# Designing a nanobody against a DUF2442 domain-containing protein

The target is a bacterial DUF2442 domain-containing protein: MNFSTIEIETPDIVQVAINEEDLTVELSDGRTITVPIAWFPRLVHATERERANWRLIAGGKGIHWPDLDEDISVQALILGKPSQESPESLKKWLDSHKKKT

The starting nanobody, numbered sequentially along its chain, is: QVQLVESGGGLVQPGGSLRLSCAASGFTFSTVEMGWFRQDPGKEREFVAALSGSGRLSAYADSVKGRFTISRDNAKNTLYLQMNNPKPEDTAVYYCARRDEPSGNYDSGTFDYWGQGTQVTVSS

Predicted complex (target, then binder):
Amino acid sequence: MNFSTIEIETPDIVQVAINEEDLTVELSDGRTITVPIAWFPRLVHATERERANWRLIAGGKGIHWPDLDEDISVQALILGKPSQESPESLKKWLDSHKKKT
Amino acid sequence: QVQLVESGGGLVQPGGSLRLSCAASGFTFSTVEMGWFRQDPGKEREFVAALSGSGRLSAYADSVKGRFTISRDNAKNTLYLQMNNPKPEDTAVYYCARRDEPSGNYDSGTFDYWGQGTQVTVSS
Repeated sequence: MNFSTIEIETPDIVQVAINEEDLTVELSDGRTITVPIAWFPRLVHATERERANWRLIAGGKGIHWPDLDEDISVQALILGKPSQESPESLKKWLDSHKKKT
Repeated sequence: QVQLVESGGGLVQPGGSLRLSCAASGFTFSTVEMGWFRQDPGKEREFVAALSGSGRLSAYADSVKGRFTISRDNAKNTLYLQMNNPKPEDTAVYYCARRDEPSGNYDSGTFDYWGQGTQVTVSS
């Protein structure tokens, strides 16, 4: 196999399920990936309604939560990369978000 | 032309069971998210359950969790709703629906195509 000529594209997200513990995505290549929502602290601190209010972006390459201003890429899920948000950024967001709710 | 035809409605006693079917035609069924809704006269359609095209990811309204099961047979282009332990408040017209764009919002406005409905009556 010639590795230098193979370009690997990420599959698209075609379905999402989320609850208090897990985020699950179904991919266009038939895989299903489940990760703990603890990887994404804004999802942990969200209400059930806020977690459910998501939409696909970039043709299925990402998930956006408008109420949380949170994006998760399909690439991050495939690579097993949790949120890189700093504790300081999360605290600022928590303070602002709790006043709105 | 997309067509969704529900069947299997009728009278059922509380604690019994009933299975609804939705025959789908005019599209590639196996790739499309499907759902069940229900409606009382004078009220808006209420979400009951949804199922991904593959049949692996489902969602349920809290009022039916543990009692109803959504499933599909992609070889037969048919969606099902198994209604176990129905209650009088489950009495409604049940609609099969198709959704083109995935969403975490299961309001009826997020579904694009609808069947004509089948009546389920749960006797007292």

All structures here are predicted, and every verdict on binding is computed from them rather than measured.

## The CDR3 and CDR2 contacts

Problem. Binder P102, in CDR3, packs against target W54 and L56. Categorise P102A by its predicted effect: affinity-enhancing, affinity-reducing or affinity-neutral.

Solution. Affinity-reducing in the prediction, with no reliable bound pose. Alanine probably gives up both the ring's packing and its restraint on the loop.

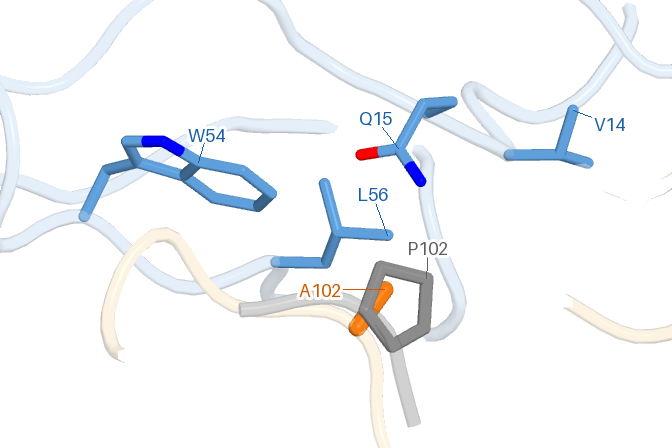
P102A beside target V14, Q15, W54 and L56, with the old side chain gray, the new one orange and target residues blue. Throughout, dashed lines are the polar contacts of just the one model drawn; the text counts only contacts that most of the models share.

Problem. Binder S103, in CDR3, grazes target W54. Is a colleague right that the S103F mutant is predicted to bind more poorly than the running best?

Solution. Yes, far more poorly, and the model cannot place it confidently. The site may lack room for an aromatic ring.

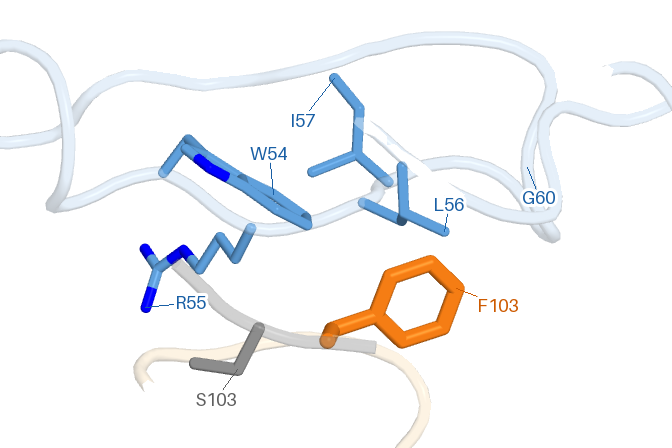
S103F overlaid on the earlier pose, near target W54, R55 and L56.

Problem. Binder L57, in CDR2, rests on target Q15 and T24. Is the nanobody a worse predicted binder after L57R?

Solution. Yes, much worse, with an uncertain pose. A flexible, charged side chain may pack poorly on these strands.

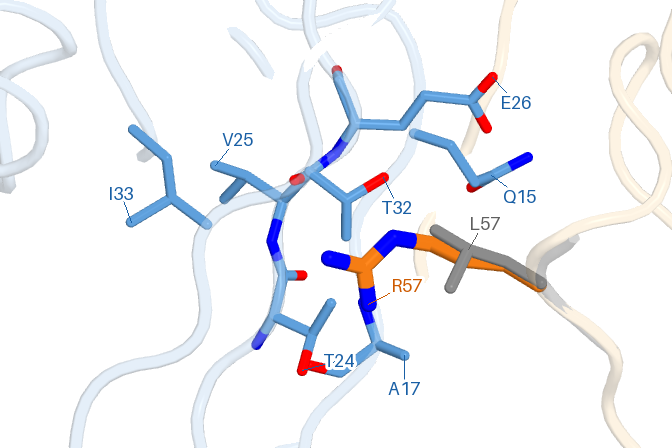
L57R overlaid on the earlier pose, near target Q15, T24 and E26.

Problem. Binder S52, in CDR2, touches target Q15 and hydrogen-bonds to target E26. Could S52R cost some modelled grip?

Solution. Yes, the predicted grip loosens greatly, and no convincing pose remains. Arginine could complement the glutamate's charge, but is probably too large here.

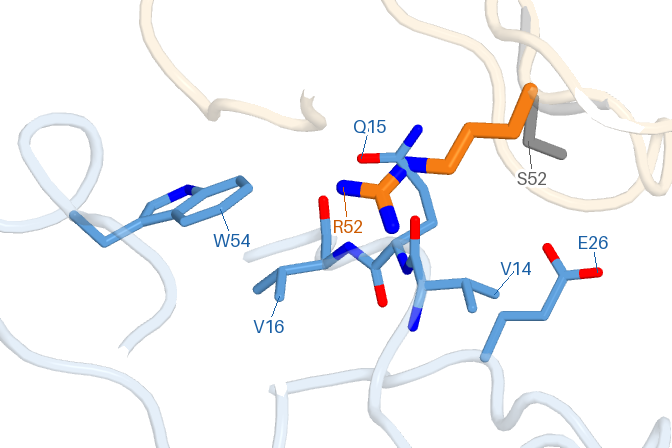
S52R overlaid on the earlier pose, near target Q15 and E26.

Problem. Binder G104, in CDR3, lightly touches target A52 and W54. For G104A, indicate the direction of any change in predicted binding.

Solution. Sharply downward, leaving the pose in doubt. Even a methyl group may crowd the target, or the loop may need a backbone shape that glycine adopts most easily.

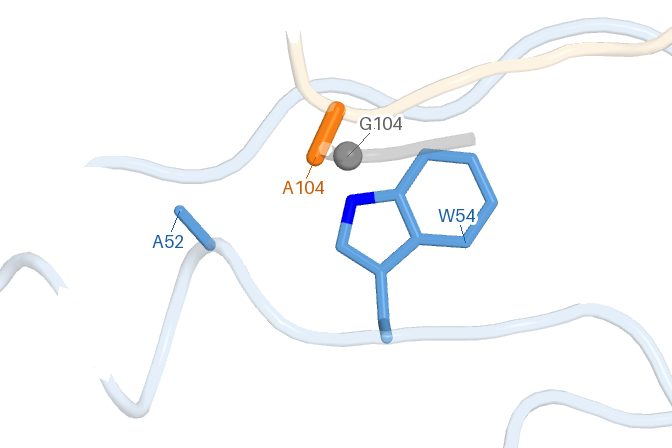
G104A beside target A52 and W54.

Problem. Binder R56, in CDR2, forms a salt bridge with target E26 and a hydrogen bond to the target's G30 backbone. Does R56E enhance, reduce or preserve predicted affinity?

Solution. It greatly reduces predicted affinity, and no dependable pose emerges. Reversing the charge likely turns attraction to target E26 into repulsion.

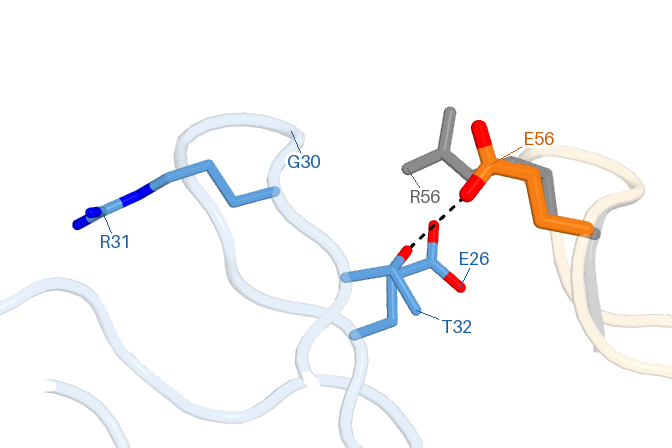
R56E beside target E26, G30, R31 and T32.

Problem. Binder S103 makes only glancing contact with target W54. My colleague expects S103T to weaken modelled binding. Do you agree?

Solution. No, it is predicted to bind more strongly and becomes the running best. T103 hydrogen-bonds to target R55 and the target's W54 backbone, while binder G104 gains a backbone-to-backbone hydrogen bond with target A52. Threonine keeps the hydroxyl, and its branching may steady the loop without phenylalanine's bulk.

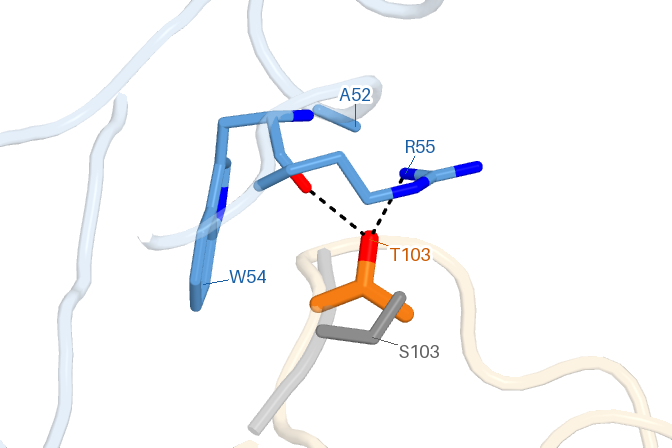
S103T beside target A52, W54 and R55.

Problem. In the running best, which now carries S103T, binder L57 packs against target Q15. Does L57Y make a worse predicted binder?

Solution. Yes, far worse, with no trustworthy pose. Tyrosine's shape or hydroxyl may fit badly, but the contacts do not settle why.

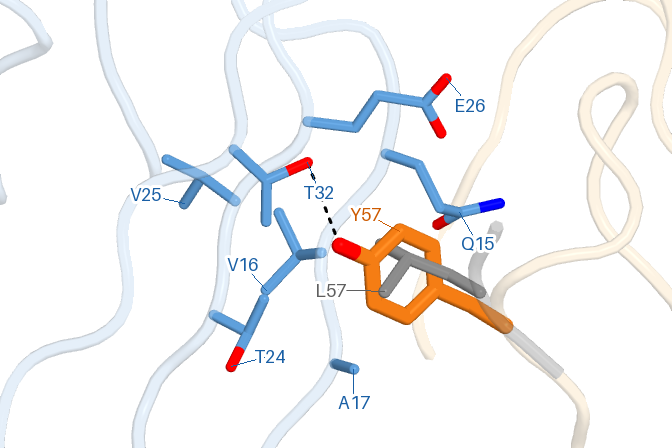
L57Y beside target Q15, A17, T24 and E26.

## Around the three binding loops

Problem. Binder T31, in CDR1, has no persistent contact with the target. Could T31I loosen the predicted grip?

Solution. No, the modelled grip stays about the same, and the mutation is not kept. Binder L57 picks up packing against target E26, but I31 still makes no lasting contact, which probably explains the indifference.

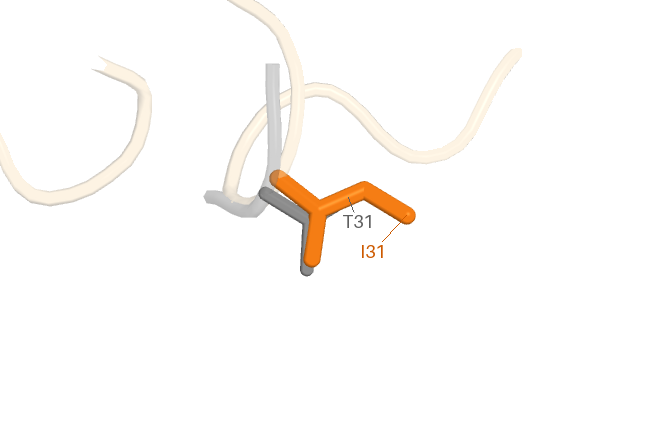
T31I, with no target residue close enough to draw.

Problem. Binder S52 lies against target Q15 and hydrogen-bonds to target E26. Which way, if any, does S52L move predicted binding?

Solution. Steeply downward, with no credible pose. Both leucine and arginine do badly, suggesting that this position needs a small side chain.

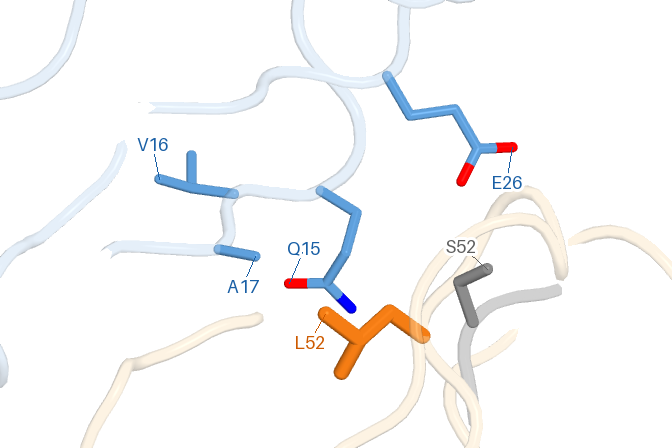
S52L overlaid on the earlier pose, near target Q15, A17 and E26.

Problem. Binder P102 sits against target W54 and L56. Classify P102I as raising, lowering or preserving predicted affinity.

Solution. It lowers predicted affinity greatly, and the pose becomes unreliable. Since alanine also loses, proline's shape and rigidity seem to matter more than hydrophobicity alone.

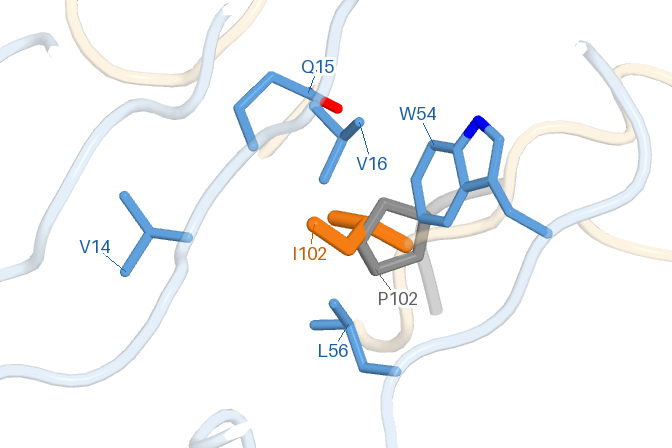
P102I beside target V14, Q15, W54 and L56.

Problem. Binder G104 shares a backbone hydrogen bond with target A52. A colleague thinks G104K will bind more poorly than the running best in the model. What is your opinion?

Solution. Your colleague matches the prediction: binding is far poorer and the pose uncertain. As with alanine, a side chain probably obstructs the close approach of the two backbones.

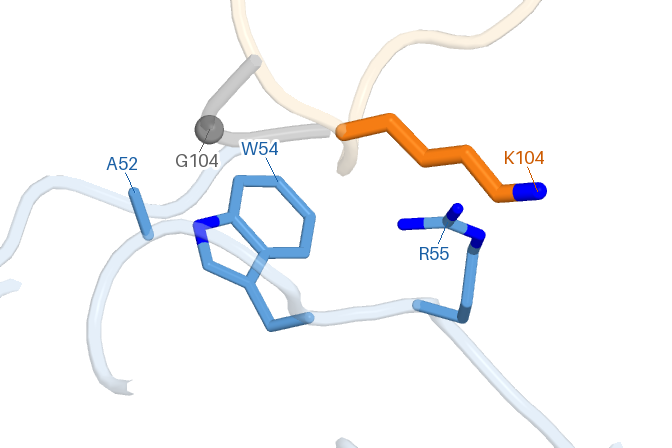
G104K overlaid on the earlier pose, near target A52, W54 and R55.

## The polar contacts with target Q15 and E26

Problem. Binder E33, in CDR1, hydrogen-bonds to target Q15. Is the E33I mutant a worse predicted binder than the running best?

Solution. Yes, much worse, and it has no well-supported pose. Isoleucine's side chain cannot hydrogen-bond, and may be ill-suited to this polar spot.

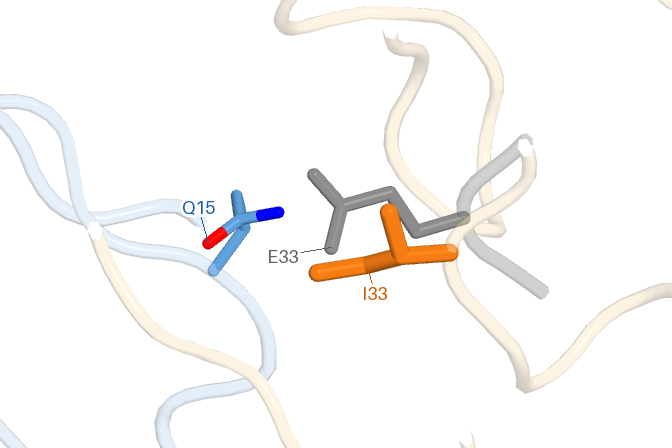
E33I beside target Q15.

Problem. Take the same binder E33, with its bond to target Q15. Could E33R cost some predicted grip?

Solution. Yes, the modelled grip loosens greatly and the placement is doubtful. Arginine is polar, but it is longer, oppositely charged and a hydrogen-bond donor, so it probably cannot stand in for glutamate.

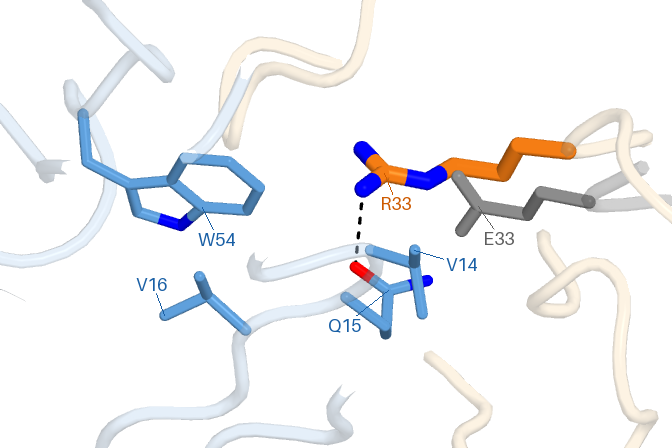
E33R beside target V14, Q15, V16 and W54.

Problem. Binder S54, in CDR2, hydrogen-bonds to target E26. Give the direction of any predicted change in binding for S54D.

Solution. Strongly downward, without a dependable pose. Aspartate removes a donor and, like R56E, puts negative charge near target E26, where it is likely repelled.

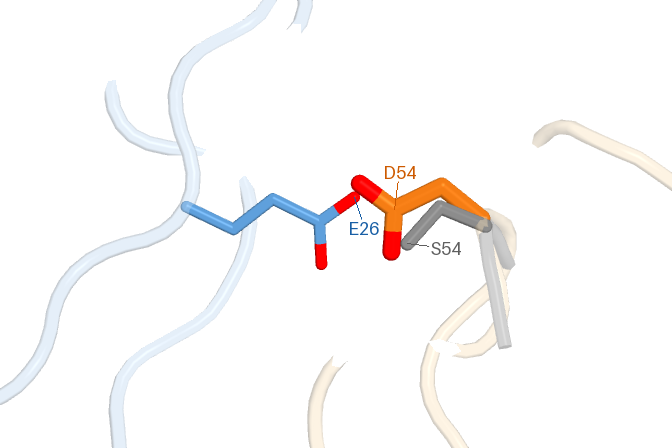
S54D overlaid on the earlier pose, near target E26.

Problem. Binder E33 is a hydrogen-bond partner of target Q15. Categorise the predicted effect of E33V on affinity.

Solution. Strongly affinity-reducing in the model, again with an unresolved pose. Valine does no better than the larger isoleucine, which points to glutamate's chemistry rather than simple crowding.

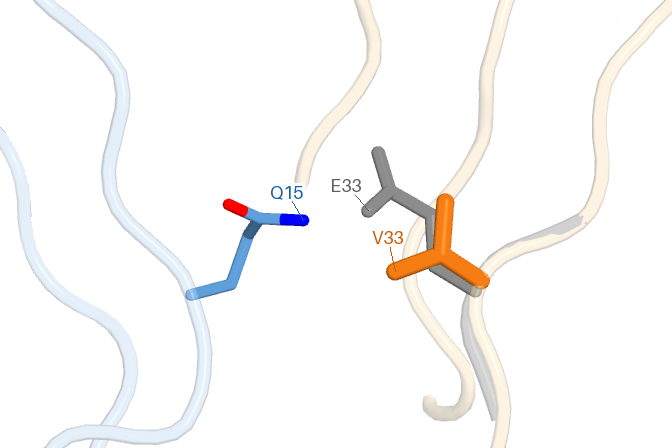
E33V beside target Q15.

## The target's helix and strands

Problem. Binder N105, in CDR3, just brushes target A52. Is my colleague right to expect weaker modelled binding from N105L?

Solution. No, predicted binding is stronger, and this mutant becomes the running best. L105 packs against target R49 and A52 in the helix and the adjoining N53, while binder D107 gains a salt bridge with target R49. Leucine probably suits the alanine and the nonpolar stem of the arginine better than asparagine does.

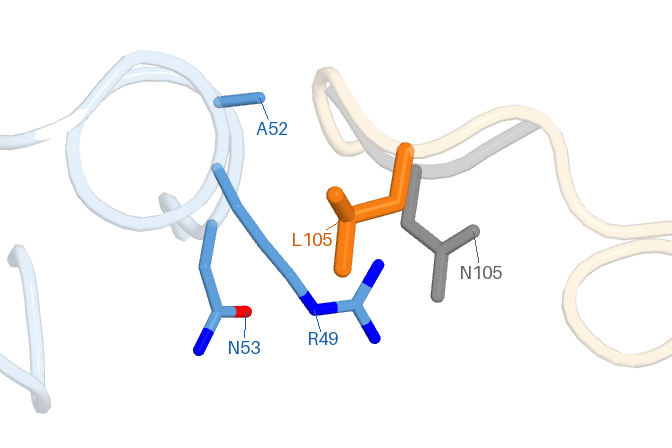
N105L beside target R49, A52 and N53.

Problem. With S103T and N105L in place, binder L57 packs against target Q15 and E26. Is the nanobody a worse predicted binder after L57W?

Solution. No, it is predicted to bind better and becomes the running best. W57 covers target Q15, A17 and T24 and hydrogen-bonds to target E26. Binder E33 loses its bond to target Q15, and binder S52 loses its contacts with target Q15 and E26.

The broad indole and its NH donor apparently outweigh those losses. Tyrosine's poor result, albeit before N105L, suggests that aromaticity alone is not enough.

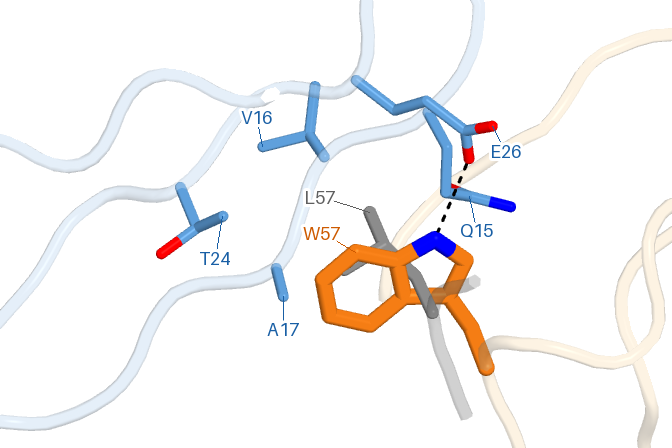
L57W beside target Q15, A17, T24 and E26.

## What this target wants from a binder

The best design overall carries L57W+S103T+N105L. It is predicted to bind far better than the starting nanobody, with moderate confidence in the modelled interface.

Its sequence is: QVQLVESGGGLVQPGGSLRLSCAASGFTFSTVEMGWFRQDPGKEREFVAALSGSGRWSAYADSVKGRFTISRDNAKNTLYLQMNNPKPEDTAVYYCARRDEPTGLYDSGTFDYWGQGTQVTVSS

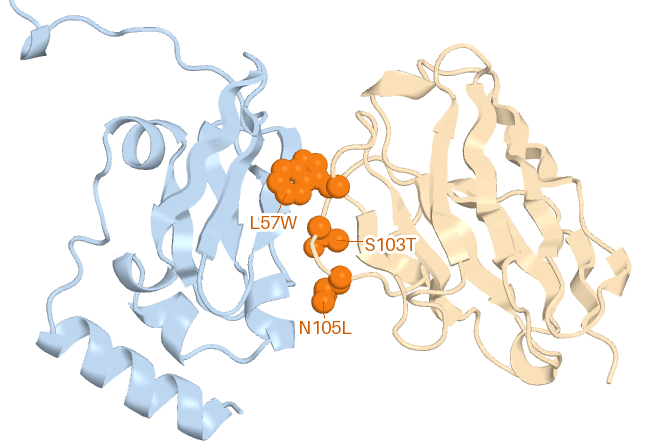
The final complex, with the target pale blue, the binder pale orange and the side chains that differ from the start as orange spheres.

The predictions favor two cooperating patches. In CDR2, binder position 56 needs a positive side chain: arginine pairs with target E26 and, in the final design, hydrogen-bonds to target T32. Tryptophan at binder position 57 spreads across target Q15, A17 and T24 while donating a hydrogen bond to target E26.

In CDR3, the predictions favor proline at 102 against target W54 and L56, followed by a small, polar threonine at 103 that finally bonds to the backbones of target A52 and W54. Glycine at 104 lets the binder's backbone meet that of target A52. Nonpolar leucine at 105 and acidic aspartate at 107 engage the helix around target R49.

The predictions disfavor added negative charge near target E26, bulk at binder positions 52 and 103, side chains at 104, alanine or isoleucine at 102, and arginine or tyrosine at 57. Binder E33 and S52 are best left alone too: every replacement tried fares badly, though none is tested after L57W displaces their contacts.